# Side-chain swaps in a minibinder for a willow PGG domain-containing protein

The target was a PGG domain-containing protein from *Salix viminalis*, or possibly one domain of it.

Target sequence: MASVAINMDENSIRGEHTESSMIDSPLHKCVRLDDIDDFKSRVQTHLAEKLVTPCGNTLLHVAVSYGSDKITSYLAETFPSQITSQNNQQDTVLHLAARRGTYSDAIKSLVESNPCLMRKTNTKGNTPLHDAVIKGSRDLAIFLASKDPEVAYYNNKQWQVSFISGC

Starting binder sequence: NLTEDERLDQLKALYILKEIFKEIYEKLKKELEEVKEEGKGEEEKKEEEEEIKEKKKSMKKRHKQILKNVFD

Structure prediction before any mutation:
């Protein structure tokens, strides 16, 4: 099936399309449903590595945002540079996992193999631990704090504002 | 200005933070106890104990400040 080649002509004009206009593509559906076999049959590796949504999300961001653990593990292994990529809000995939509340073996393996993720901050000044605590993602929050206890004391813009007011 | 759901989410976050800080504090307490029991040289032992004690004080102070921010 050459559906990707046919869609690429339409995708080449897609520079003005929104993130939502990409949701129904066959590739997005495979990612959303965690259909690793269909995903592999459709993906052209060098094109998938470069694909970035209008919001700045890589395929790895999209997979983590849906909780698609098989595709997450596959993409992390295949495109390790995407592990530290930050979208337009400067979220890494670990920020997205923290807000979703995903505490899977795929996410734990990402953290253990890439401890730098725990100290990355987004545009709000939040580490993934901040987002996990704020969203009530208890198991992931405790895991992150156990792996890097000093991150638990990092300020973000929300926590720092009260100190400024006190002055 | 917070809705009731937002207040419940804030309380949940406070509980998670208290649990995290308690676990960190207990880990540092155990590390200090282990340094006191180790057979290292007296000077090396004292230096290590001082480092742990200062880290513990700094984290406890910041823990109080963070909880204060969330409550206020």
């Amino acid at each position: 099936m050459a559906s990707v080649a046919i869609n690429m002509d339409e995708n080449s004009i897609r520079g003005e399309h929104t993130e939502s206009s990409m949701i129904d593509s066959p590739l997005h559906k495979c990612v959303r449903l965690d259909d690793i076999d269909d995903f592999k049959s459709r993906v052209q590796t060098h094109l998938a590595e470069k694909l970035v949504t209008p919001c700045g999300n890589t395929l790895l961001h999209v997979a983590v945002s849906y909780g698609s653990d098989k595709i997450t593990s596959y993409l992390a292994e295949t495109f390790p540079s995407q592990i530290t990529s930050q979208n337009n809000q400067q979220d890494t995939v670990l920020h997205l996992a923290a807000r979703r509340g995903t505490y899977s073996d795929a996410i734990k393996s990402l953290v253990e193999s890439n401890p730098c993720l725990m100290r990355k901050t987004n545009t709000k000044g939040n580490t993934p631990l901040h987002d996990a605590v704020i969203k009530g993602s208890r198991d992931l929050a405790i895991f992150l704090a156990s792996k890097d206890p000093e991150v638990a004391y990092y300020n973000n813009k929300q926590w720092q504002v009260s100190f400024i007011s006190g002055c | 200005n917070l809705t009731e759901d937002e207040r419940l989410d804030q309380l949940k976050a406070l509980y998670i933070l208290k649990e995290i800080f308690k676990e960190i504090y207990e880990k540092l307490k155990k590390e200090l106890e282990e340094v006191k029991e180790e057979g290292k040289g007296e000077e090396e032992k004292k230096e290590e104990e001082e480092e742990i004690k200062e880290k513990k004080k700094s984290m406890k102070k910041r823990h109080k400040q963070i909880l204060k921010n969330v409550f206020d």

All structures and binding effects described here came from computation, and none was measured.

## Step 1: Position 71

The first swap put leucine in place of Phe71, in the binder's second helix. The starting design had no reliable placement on the target, so the phenylalanine's contacts were unknown. The modelled interface improved, and the variant became the parent sequence. Leu71 made no lasting contact with the target, leaving the gain unexplained.

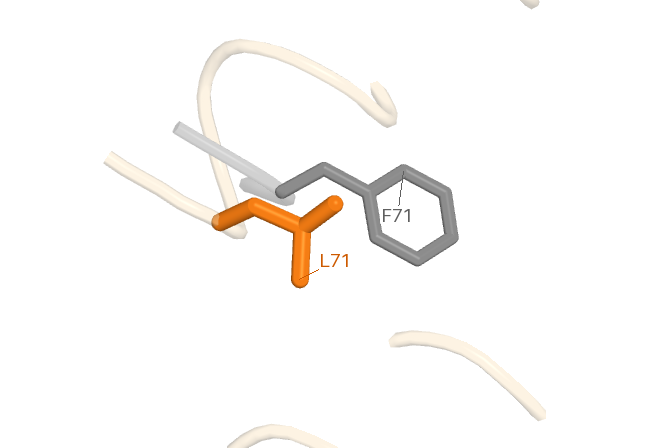
Leucine (orange, for new side chains) in place of Phe71 (gray, for old ones), with no target residue (blue in other close-ups) near enough to draw. Dashes in these pictures mark polar contacts in a single prediction; the description keeps to bonds found in a majority of the models.

## Step 2: Position 13

Methionine was tried in place of Ala13, which rested against the target's Val133 from the first helix. The variant was predicted to bind far worse and was dropped. It could no longer be placed reliably, perhaps because the longer side chain lacked room.

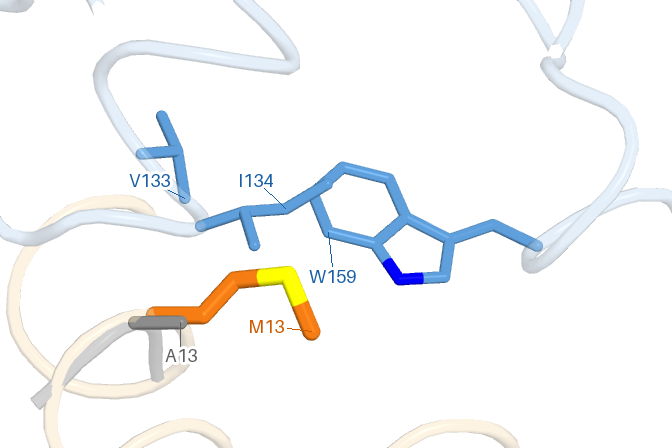
Methionine in place of Ala13, overlaid on the parent's pose beside target Val133, Ile134 and Trp159.

## Step 3: Positions 19 and 66

This step put aspartate in place of Glu19 and leucine in place of Ile66. Glu19 had formed a salt bridge with target Arg138 and touched Ile142, while Ile66 had lain against target Tyr153. The modelled interface deteriorated sharply, so neither swap was kept. No dependable pose emerged. Shorter reach or altered branching might have been responsible, but the two were not separated.

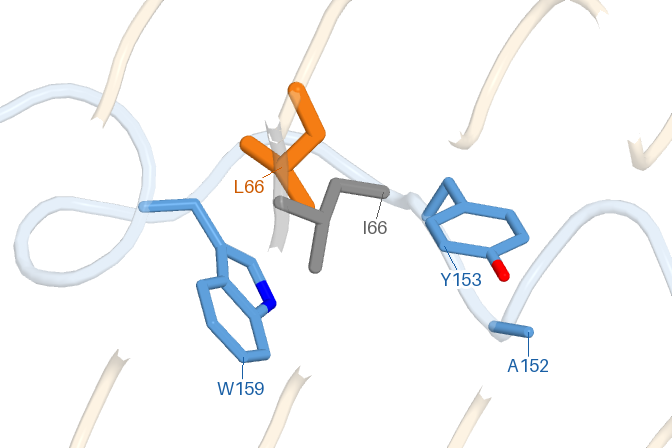
Leucine in place of Ile66, near target Ala152, Tyr153 and Trp159.

## Step 4: Positions 15 and 17

Serine went in place of Tyr15, which had no stable target contact, and tyrosine in place of Leu17, which touched target Val133 and Trp159. The modelled interaction got stronger, and both swaps were carried forward.

Ser15 hydrogen-bonded to target Arg138, and Tyr17 kept the leucine's partners. The binder's Ile16 took over from Ala13 against Val133, and its Met59 left target Tyr153. The new hydrogen bond, the broad aromatic ring or both may have helped.

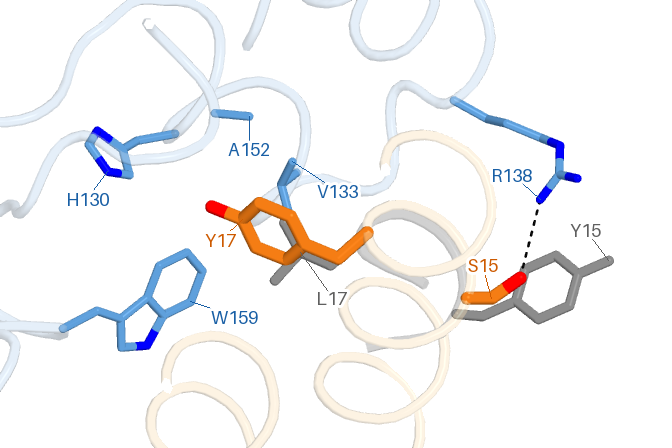
Tyrosine in place of Leu17 and serine in place of Tyr15, with target Val133, Arg138 and Trp159.

## Step 5: Positions 19, 27 and 63

Three swaps came together: aspartate in place of Glu19, methionine in place of Lys27 and asparagine in place of His63. On the target, Glu19 had engaged Arg138 and Ile142, Lys27 had grazed Ser146 and Pro149, and His63 had packed against and hydrogen-bonded to Tyr153. The combination was predicted to boost binding and entered the parent sequence.

Asp19 and Asn63 preserved the old contacts, while Met27 settled against Ser146 and Pro149. The binder's Lys12, Ile20 and Phe21 also picked up target Gly136, Leu129 and Tyr153, respectively. Nonpolar packing by methionine plausibly contributed, although no swap was isolated. Aspartate's acceptance here cast suspicion on Leu66 in step 3.

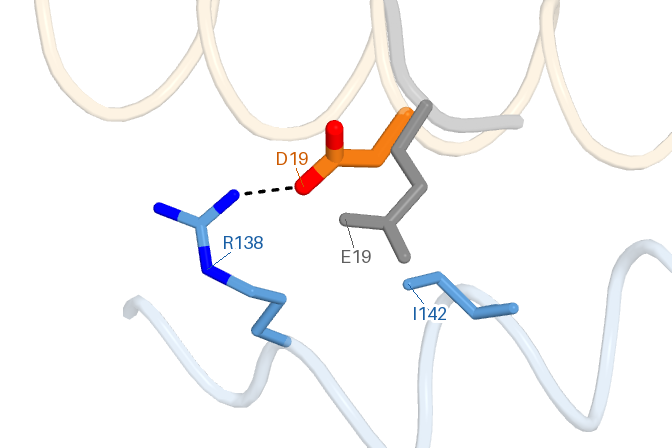
Aspartate in place of Glu19, beside target Arg138 and Ile142.

## Step 6: Position 49

Isoleucine was put in place of Glu49, a second-helix residue with no persistent target partner. Predicted binding was essentially unchanged, and the parent sequence stayed. Ile49 also found no partner, which probably explained the indifference, although the binder lost Ile20's contact with target Leu129 and hydrogen bonds to target Gln160 and Ser162.

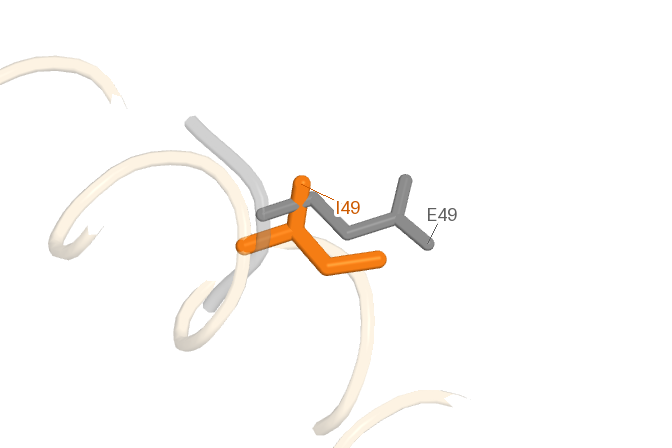
Isoleucine in place of Glu49, with no target residue close enough to show.

## Step 7: Position 24

Leucine went in place of Ile24, which lay against target Pro149. The variant was predicted to bind better and became the parent sequence. Leu24 reached target Tyr153 as well as Pro149, and binder Asn69 gained target Val161, although the binder's Ile20, Glu23 and Met27 gave up some packing. Branching farther from the backbone apparently suited the space between the proline and tyrosine rings.

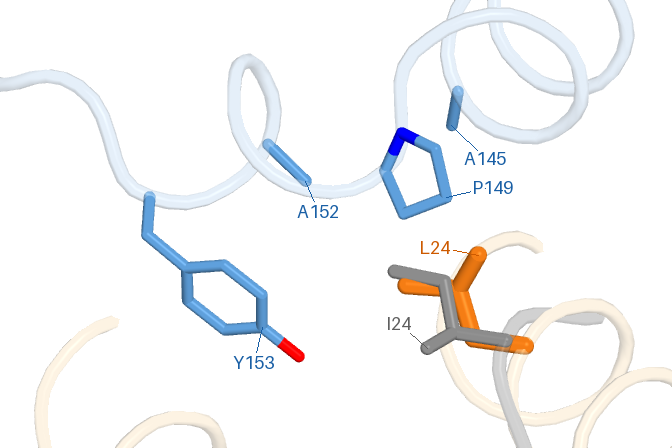
Leucine in place of Ile24, among target Ala145, Pro149, Ala152 and Tyr153.

## Step 8: Position 24

Next came tryptophan in place of Leu24, which spanned target Pro149 and Tyr153. The modelled interaction got weaker, and leucine was retained. Trp24 kept both partners, added target Ala145 and Ala152, and hydrogen-bonded to the Ala145 backbone. However, binder Phe21 lost Tyr153, Met27 lost target Ser146, and Asn69 lost its hydrogen bond to target Trp159. The bulky indole seemed to gain contacts at the expense of other positions.

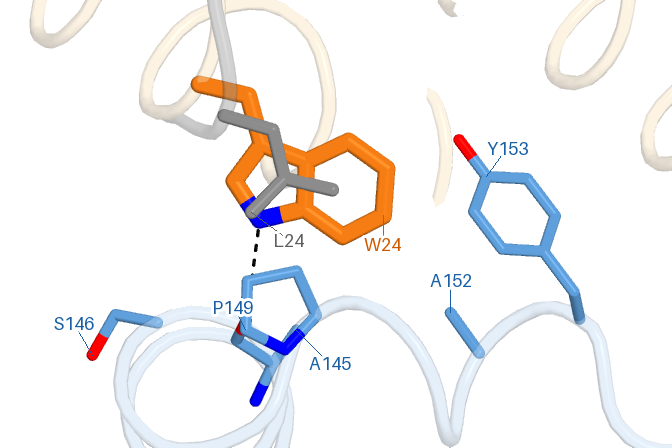
Tryptophan in place of Leu24, with target Ala145, Ser146, Pro149, Ala152 and Tyr153.

## Step 9: Position 17

Isoleucine was tried in place of Tyr17, which leaned on target Val133 and Trp159. The swap was predicted to diminish binding greatly and was discarded. Ile17 touched both residues and target Phe163, but the binder shifted. Its Ala13 moved from Trp159 to Val133, Ile16 left Val133, and Arg62 lost a salt bridge with target Glu150. A shorter, β-branched side chain may have seated the helix differently.

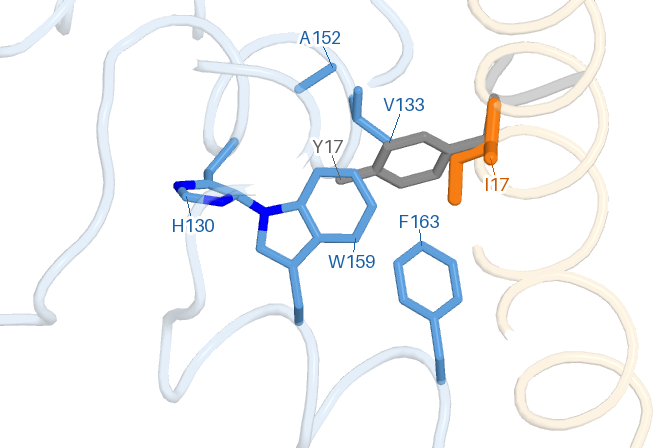
Isoleucine in place of Tyr17, near target Val133, Trp159 and Phe163.

## Step 10: Positions 22, 62 and 63

Glutamate went in place of both Lys22 and Arg62, and histidine in place of Asn63. Lys22 had no regular partner, Arg62 paired with target Glu150 and lay on Tyr153, and Asn63 hydrogen-bonded to that tyrosine. The modelled interface deteriorated, and the parent sequence stood.

Glu22 made no stable contact. Glu62 and His63 both touched Tyr153, with the hydrogen bond preserved, but binder Phe21 left the ring and the salt bridge vanished. Placing a negative charge near Glu150 was the likeliest cause, though it was not tested alone.

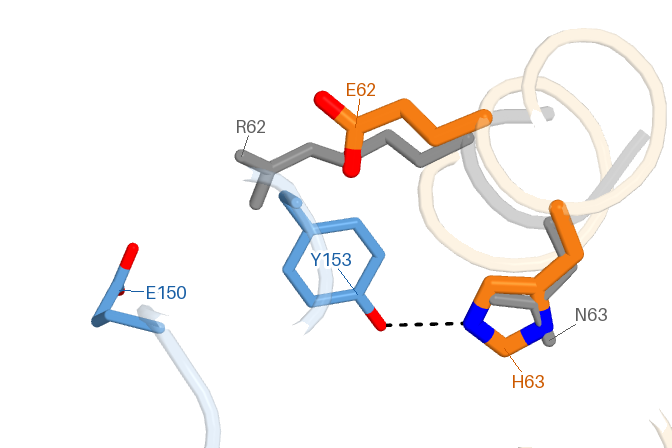
Glutamate in place of Arg62 and histidine in place of Asn63, beside target Glu150 and Tyr153.

## Step 11: Position 62

A single swap put histidine in place of Arg62, the partner of target Glu150 and Tyr153. This variant was predicted to bind worse and was set aside. His62 kept only Tyr153, and binder Asn69 stopped packing against target Trp159. Being shorter and mostly neutral, histidine presumably could not replace the salt bridge.

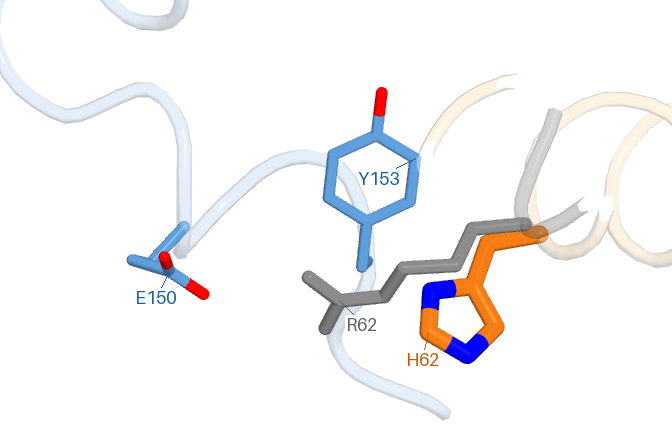
Histidine in place of Arg62, with target Glu150 and Tyr153.

## Step 12: Positions 62, 66 and 70

This step combined glutamine in place of Arg62, lysine in place of Ile66 and leucine in place of Val70. On the target, Arg62 had contacted Glu150 and Tyr153, Ile66 had touched Tyr153, and Val70 had met Trp159. The modelled interaction got weaker, and none of the swaps was adopted.

Gln62 kept Tyr153 without the salt bridge, Lys66 traded Tyr153 for a hydrogen bond to the target's Tyr154 backbone, and Leu70 stayed on Trp159. Binder Tyr17 gained target Ala152, but Leu24 lost Tyr153 and Asn69 lost Trp159. Lost charge pairing and thinner packing could both have mattered.

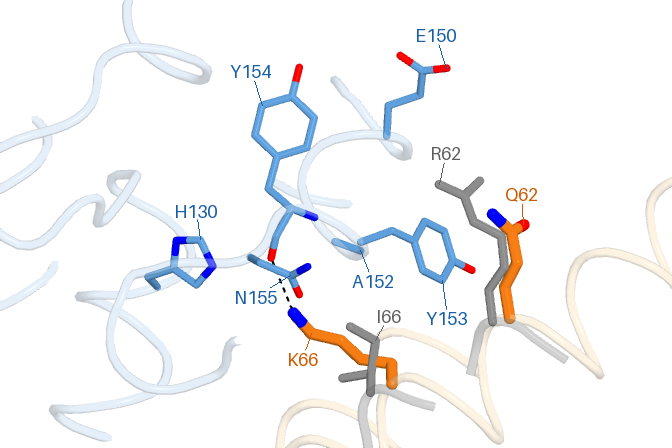
Lysine in place of Ile66 and glutamine in place of Arg62, near target Glu150, Tyr153 and Tyr154.

## Step 13: Positions 17, 62 and 70

Leucine went in place of Tyr17, glycine in place of Arg62 and threonine in place of Val70. Together, the old residues had covered target Val133, Glu150, Tyr153 and Trp159. The modelled interface deteriorated severely, and the variant was rejected. No reliable pose remained. An earlier parent had tolerated Leu17, so suspicion fell more on glycine, which removes the charge and destabilizes helices, and on polar threonine.

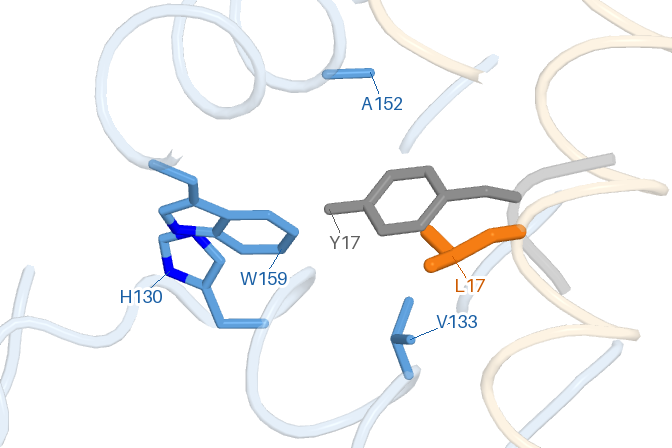
Leucine in place of Tyr17, among target His130, Val133, Ala152 and Trp159.

## Step 14: Position 12

Threonine was put in place of Lys12, which rested on Gly136 in a target loop. The modelled interaction stayed about as strong, and lysine was kept. Thr12 only brushed Gly136, suggesting that this contact contributed little.

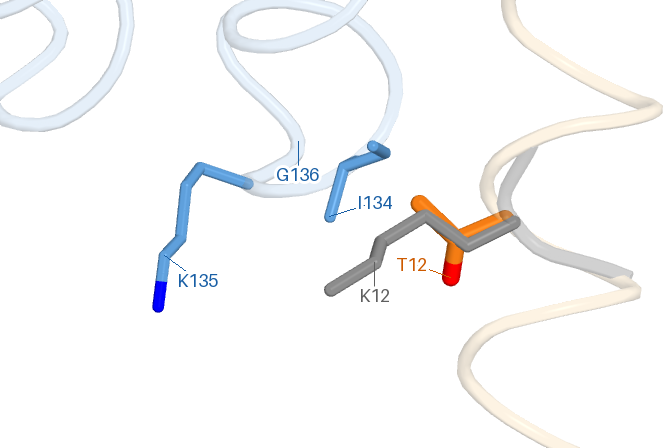
Threonine in place of Lys12, beside target Ile134, Lys135 and Gly136.

## Step 15: Positions 20 and 69

Leucine was tried in place of both Ile20 and Asn69. Ile20 had nestled among target Ala141, Ile142 and Ala145, while Asn69 had touched target Trp159 and Val161 and hydrogen-bonded to the Trp159 backbone. The pair was predicted to diminish binding drastically and was not retained. The binder had no trustworthy placement. Leucine's side chain could not supply that hydrogen bond and might have fitted poorly at position 20.

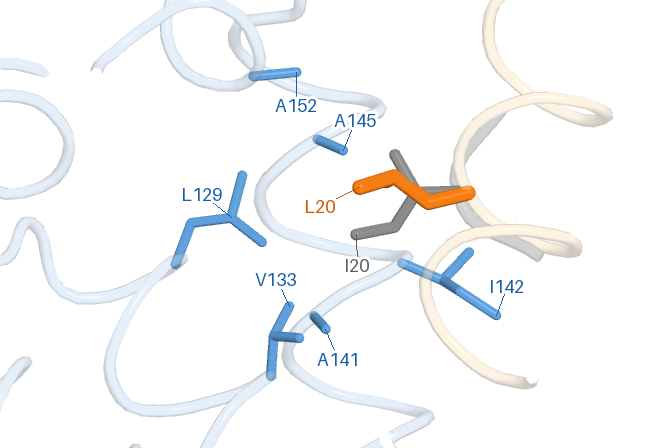
Leucine in place of Ile20, near target Ala141, Ile142 and Ala145.

## Step 16: Position 62

Isoleucine went in place of Arg62, which engaged target Glu150 and Tyr153. The variant was predicted to bind far worse, so arginine remained. In a shifted pose, Ile62 touched target Tyr153 and Val161. Binder Lys55 paired with Glu150 and joined Met59 on Tyr153, but Phe21 and Leu24 left that ring, and Glu23 left target Ile142. The substitute salt bridge apparently could not offset the first helix's lost packing.

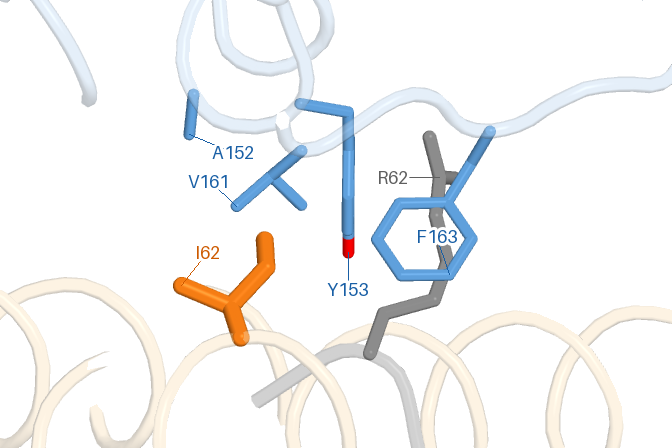
Isoleucine in place of Arg62, with the old binder overlaid on the new pose near target Tyr153, Val161 and Phe163.

## What the predictions favored

The best design came from step 7 and was predicted to bind far better than the start, with a confidently modelled interface. It carried Ser15, Tyr17, Asp19, Leu24, Met27, Asn63 and Leu71.

Final binder sequence: NLTEDERLDQLKALSIYKDIFKELYEMLKKELEEVKEEGKGEEEKKEEEEEIKEKKKSMKKRNKQILKNVLD

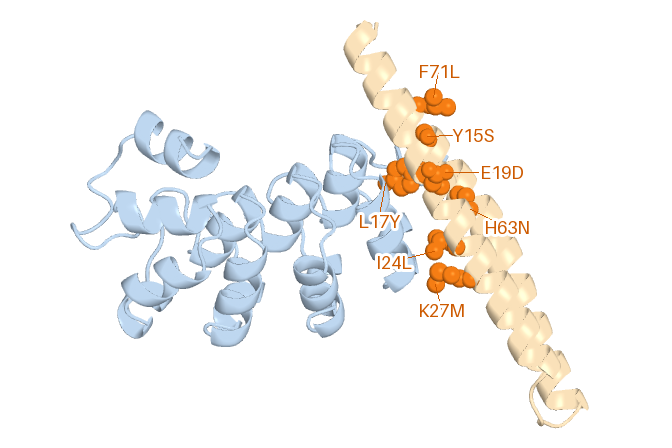
The final complex, with the target pale blue, the binder pale orange and side chains that differ from the start as orange spheres.

The predictions favored a closely fitted, largely nonpolar core. This meant a small residue at binder position 13, tyrosine at 17 against target Val133 and Trp159, and leucine at 24 against target Pro149 and Tyr153. The binder's Ile20, Phe21, Met27, Ile66 and Val70 completed the packing, although none was tested alone.

Around that core, the favored designs matched the target's polar groups. The clearest preference was arginine at 62, opposite Glu150, since every variant lacking it was predicted to bind worse. Serine at 15 and an acid at 19 met target Arg138, a hydrogen-bonding residue at 63 met Tyr153, and asparagine at 69 met the Trp159 backbone.

The predictions disfavored methionine at 13, tryptophan at 24, isoleucine at 17 and any tested replacement of Arg62. Extra contacts at one position did not pay when they disturbed the rest of the interface.